# Nanobody substitutions against the Kelch-like protein 24a BTB domain

The target is the BTB domain of Kelch-like protein 24a from Danio rerio.

Target sequence: TDVIISVQGREFPCHRAVLSACSSYFRAMFCNDHRESREMVVEINGIQADAMDTFLQYVYTGRACITT

Starting nanobody, numbered sequentially: DVQLVESGGGLVQPGGSLRLSCAASGFTFSDYNMGWFRQAPGKEREFIGAISSDGNVIYYAVSEKGRFTISRDNSKNTLYLQMNSLRPEDTAVYYCAANSKGYGGFSDEGYYGYWGQGTLVTVSS

All structures and effects on binding described here come from computation rather than experiment.

## CDR3 and the target's M29–D33 stretch

F106W+G110S, both in CDR3, leaves predicted affinity about the same. W106 hydrogen-bonds to the backbone of target M29, where F106 has no stable contact, while position 110 has no lasting partner with either residue. The starting sequence remains the baseline.

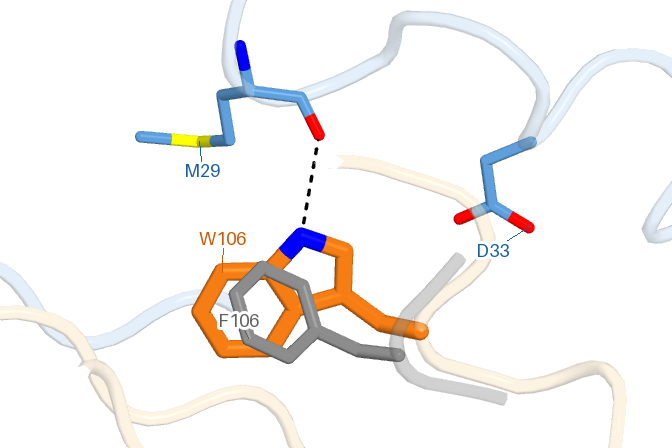
F106W beside target M29 and D33, with the old side chain gray, the new one orange and target residues blue. These views use one predicted model apiece and draw its polar contacts as dashes; the discussion ignores those that don't recur across predictions.

With D108E, the modelled interface is essentially unchanged, and the substitution is dropped. D108 has no persistent contact, whereas the longer glutamate brings its negative charge near target D33. A new backbone hydrogen bond between binder G105 and target C31 may offset the repulsion.

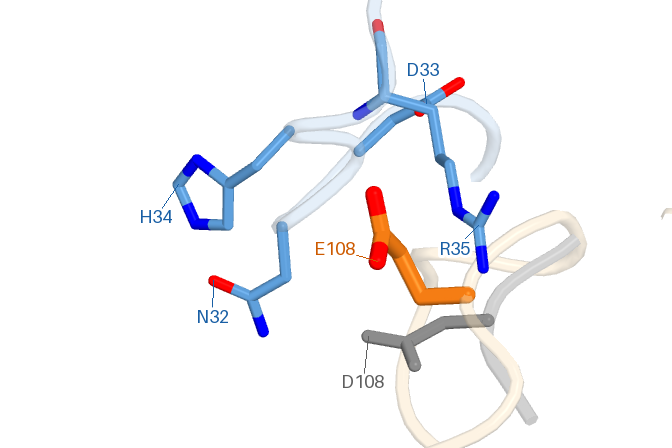
D108E with target N32, D33, H34 and R35.

S107D is expected to make little difference to affinity, so serine stays. Its hydrogen bond to target D33 gives way to two neighboring negative charges, a cost that the aspartate's packing against target M40 may balance.

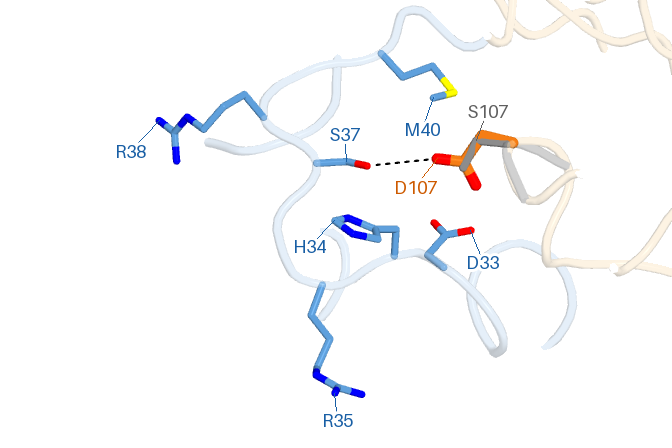
S107D among target residues including D33, R38 and M40.

## CDR2, the target strand and the neighboring loop

G55Y, in CDR2, holds predicted affinity level and is not kept. A glancing contact with target N45 becomes a backbone hydrogen bond, and binder V57 meets target M29, without evident benefit.

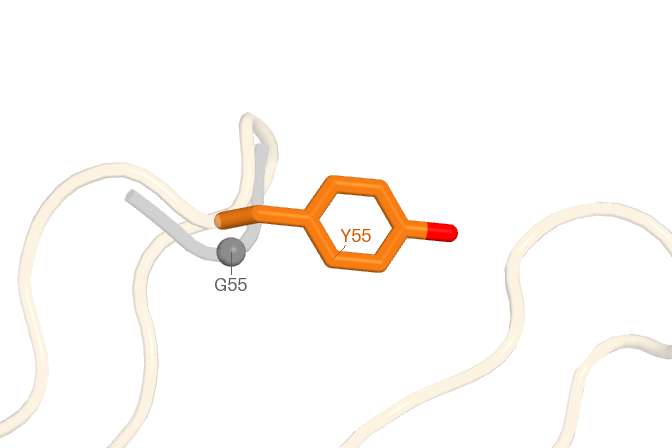
G55Y, with no target residue near enough to be drawn.

With I58Y+Y103L, spanning CDR2 and CDR3, the modelled interface improves, and this design becomes the baseline. Y58 retains isoleucine's backbone hydrogen bond and packing with E43 on the target strand, while L103 only grazes target A28, against which Y103 rested. Elsewhere, framework E46 gains a salt bridge and F47 a backbone hydrogen bond, both with target R38. Binder V57 gains packing against target I44, and binder Y59 leaves target M29. The benefit may come from this wider reseating, though the design cannot separate the two substitutions.

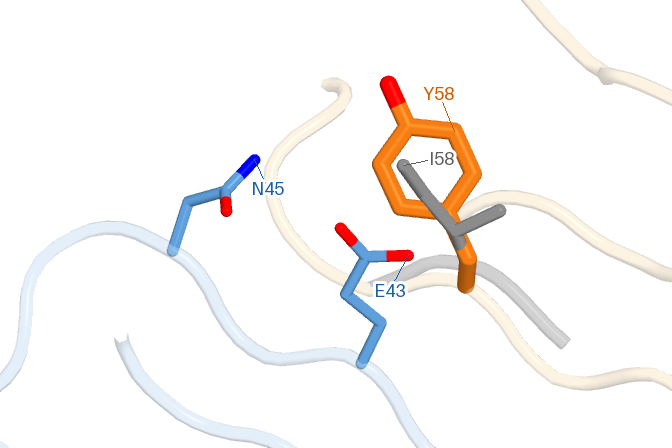
I58Y beside target E43 and N45.

D108R, in CDR3, has no appreciable effect on predicted affinity and is set aside. In the new baseline, D108 hydrogen-bonds to target N32. Arginine merely brushes target N32 and D33, forming no salt bridge despite its complementary charge.

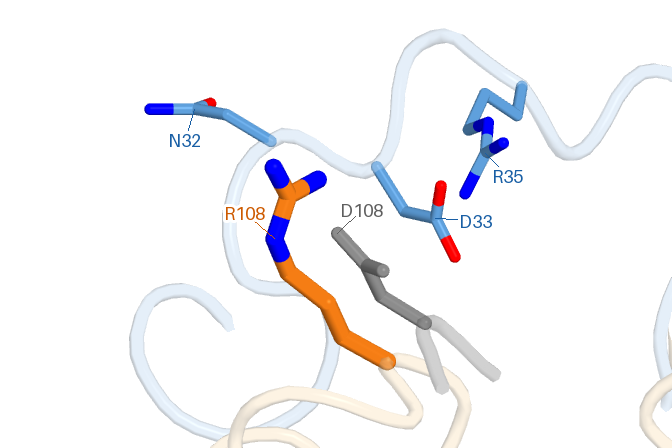
D108R with target N32, D33 and R35.

For N56V+D108Q, predicted affinity falls sharply, and the baseline stands. In CDR2, V56 keeps the backbone hydrogen bond with target N45 but loses asparagine's packing there, and Q108 gives up the bond to target N32. The salt bridge to target R38 and some packing against target M40 and I44 also go, apparently outweighing new contacts by binder K65 and L103. Either substitution could be responsible.

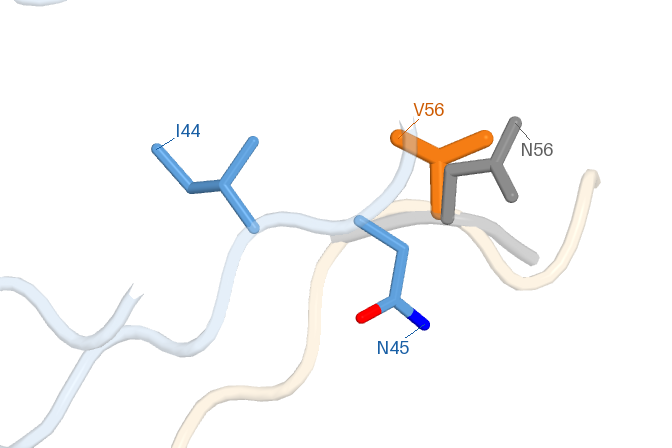
N56V beside target I44 and N45.

N56V+Y59A is expected to reduce affinity greatly and is discarded. No reliable binding arrangement emerges, so the new contacts are unknown. In the baseline, Y59 lies against target F30, D33, M40 and V42 and hydrogen-bonds to R16 and D33. Alanine lacks both ring and hydroxyl, a plausible cause, although N56V may contribute.

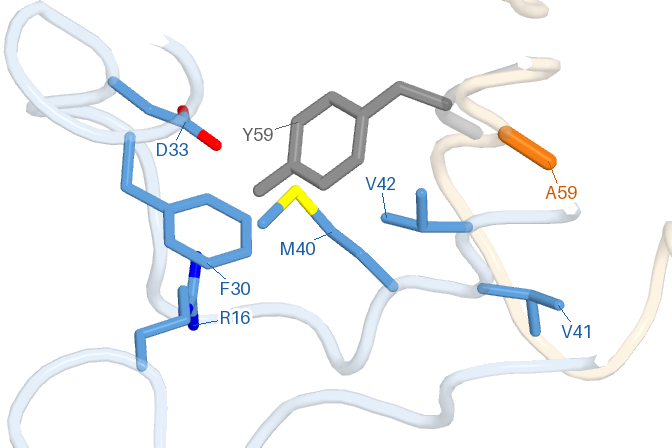
Y59A among target R16, F30, D33, M40, V41 and V42.

The modelled interface deteriorates with D108T alone, so aspartate stays. Threonine loses the hydrogen bond to target N32, while binder Y59 loses its bond to target R16 and its packing against D33. Binder Y60 also stops packing against target V41. The short, branched side chain may shift CDR3 enough to disturb these contacts.

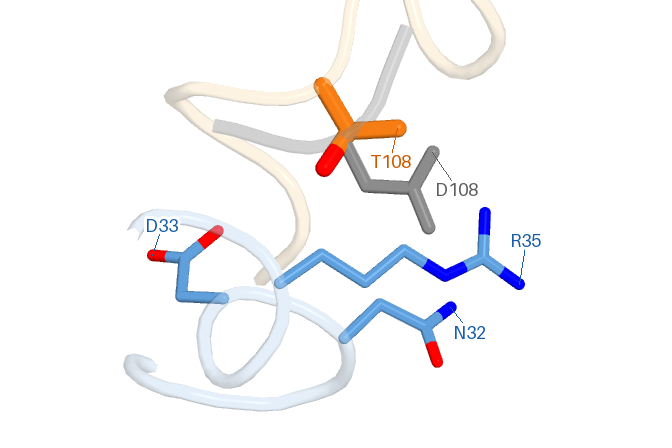
D108T with target N32, D33 and R35.

Predicted affinity falls with N56H+Y59V, and neither is kept. H56 preserves only the backbone bond to target N45. V59 still contacts target M40 and V42 but no longer reaches R16, F30 or D33. This suggests that a small hydrophobic residue does only part of tyrosine's job, though the histidine's share of the loss is unknown.

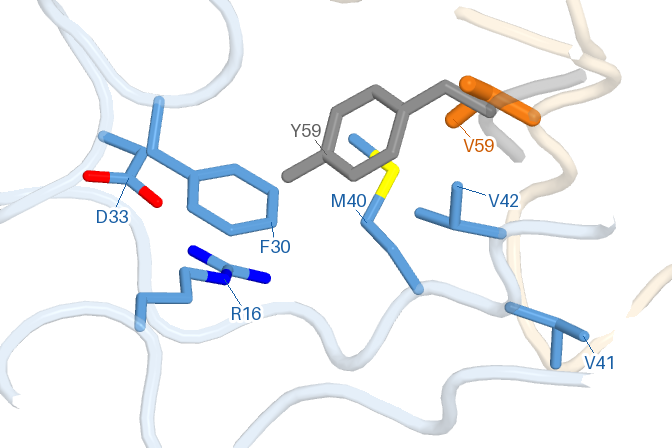
Y59V among target R16, F30, D33, M40, V41 and V42.

G105P+D108N, in CDR3, leaves the modelled interface about as good as before, and the baseline is retained. Proline rests against target C31, which glycine only skims, and N108 hydrogen-bonds to the backbone of target N32. These contacts may compensate for binder Y59 losing its packing against target D33.

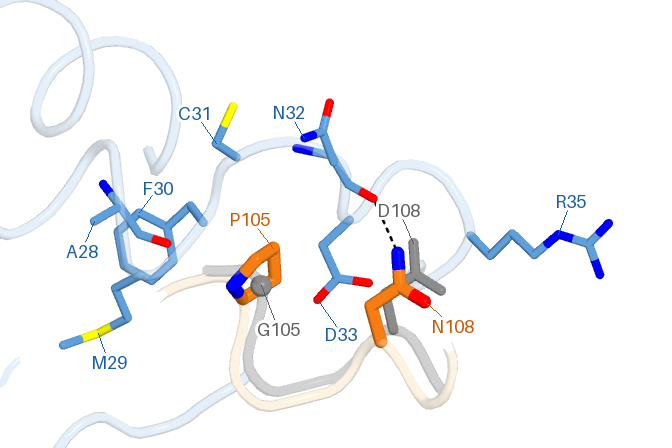
G105P+D108N with target A28 through D33 and R35.

Y58T+N99Q is expected to reduce affinity and is not carried forward. T58 keeps the backbone bond to target E43 but loses the packing, and the salt bridge and hydrogen bond to target R38 disappear, as does binder Y59's bond to target R16. CDR3 position 99 makes no stable contact either way, so the missing ring is the likelier cause.

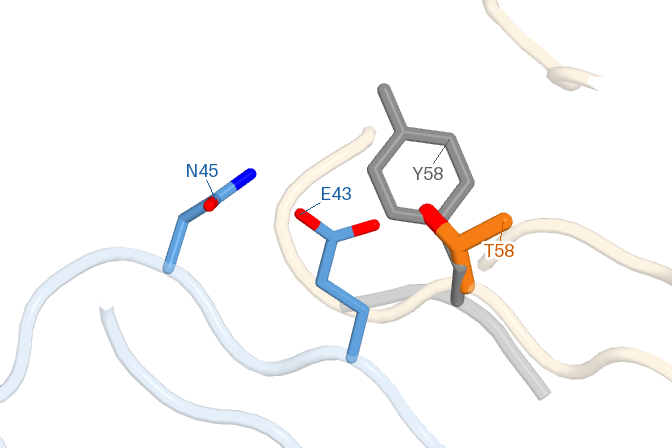
Y58T beside target E43 and N45.

Under Y58I+D108R, the modelled interface deteriorates, and the baseline again stands. I58 preserves the contacts with target E43, while R108 loses the bond to target N32. Binder V57 leaves target I44, and binder Y59 trades target R16 and F30 for M29. Because D108R alone is neutral on this baseline, the loss points to Y58, whose ring may help position its CDR2 neighbors.

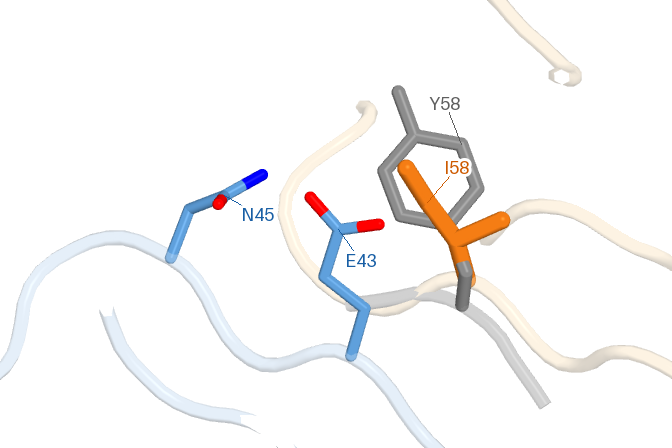
Y58I beside target E43 and N45.

## CDR3 at the target's helix and loop

F106Y+S107H makes predicted affinity fall steeply and is dropped. The complex cannot be modelled with confidence. In the baseline, F106 has both packing and a backbone hydrogen bond with helical target residue M29, and S107 bonds to target D33. An added hydroxyl may suit the methionine surface poorly, or histidine may be too bulky for serine's place.

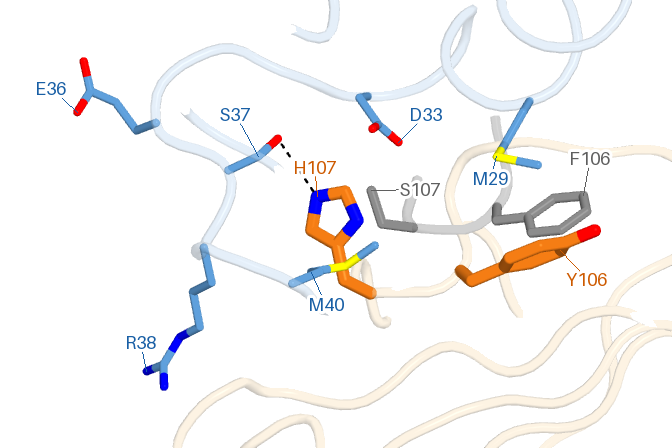
F106Y+S107H among target residues including M29, D33, R38 and M40.

F106W on its own is expected to enhance affinity and joins the baseline. Tryptophan keeps both interactions with target M29, and binder Y59 gains packing against that methionine while losing it against target D33. The larger ring probably covers the nonpolar side chain better. The earlier neutral result with W106 involves both G110S and a different baseline, and either could explain the contrast.

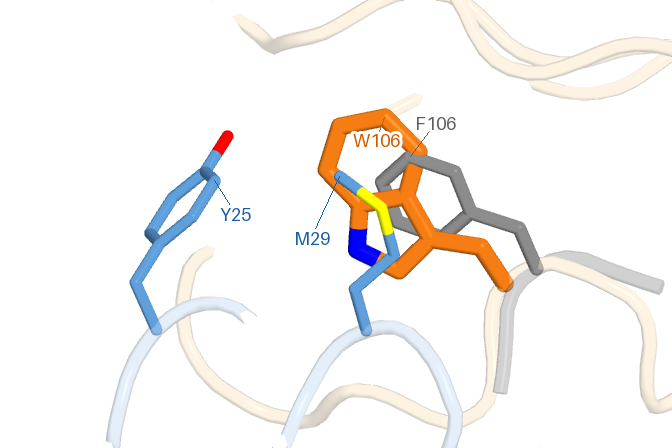
F106W with target Y25 and M29.

With N99Q+D108R, predicted affinity rises, and both are kept. R108 exchanges aspartate's bond to target N32 for packing and a salt bridge with target D33, although it also approaches the positive target R35. Binder Y59 loses its hydrogen bonds to target R16 and D33, and binder Y111 leaves target N32. The salt bridge plausibly outweighs these costs. However, D108R alone is neutral on an earlier baseline, so W106 or Q99, which still has no stable target contact, may help position it.

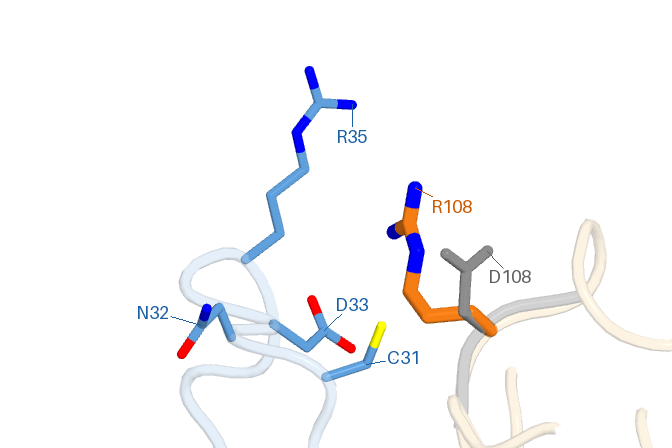
D108R with target C31, N32, D33 and R35.

## The whole interface

The best design carries I58Y+N99Q+Y103L+F106W+D108R. Its predicted affinity is far above that of the starting nanobody, and its interface is modelled with moderate confidence.

Final sequence: DVQLVESGGGLVQPGGSLRLSCAASGFTFSDYNMGWFRQAPGKEREFIGAISSDGNVYYYAVSEKGRFTISRDNSKNTLYLQMNSLRPEDTAVYYCAAQSKGLGGWSREGYYGYWGQGTLVTVSS

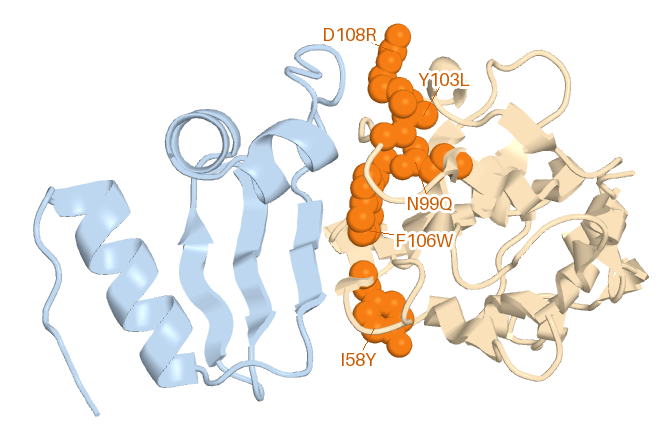
The final complex, with the target pale blue, the binder pale orange and side chains that differ from the start as orange spheres.

The predictions favor a binder whose N56, Y58, Y60 and V62 pair backbone to backbone along target E39–N45, flanked by salt bridges from framework E46 to target R38 and from K65 to target E11. Side chains still matter along this pairing. Tyrosine is favored at binder position 58, and apparently at 59, where it lies against the hydrophobic target residues M29, F30, M40 and V42.

In CDR3, the favored combination is a large aromatic W106 on target M29, with a small polar S107 and a positive R108 at target D33. Arginine appears in an improved design only alongside Q99 and W106.

The predictions argue against smaller side chains at binder positions 58 and 59, and against threonine at 108. Replacing binder N56 and introducing F106Y+S107H are also disfavored, though that evidence, like the evidence at 59, comes only from paired substitutions. New acidic side chains beside target D33 bring no predicted gain.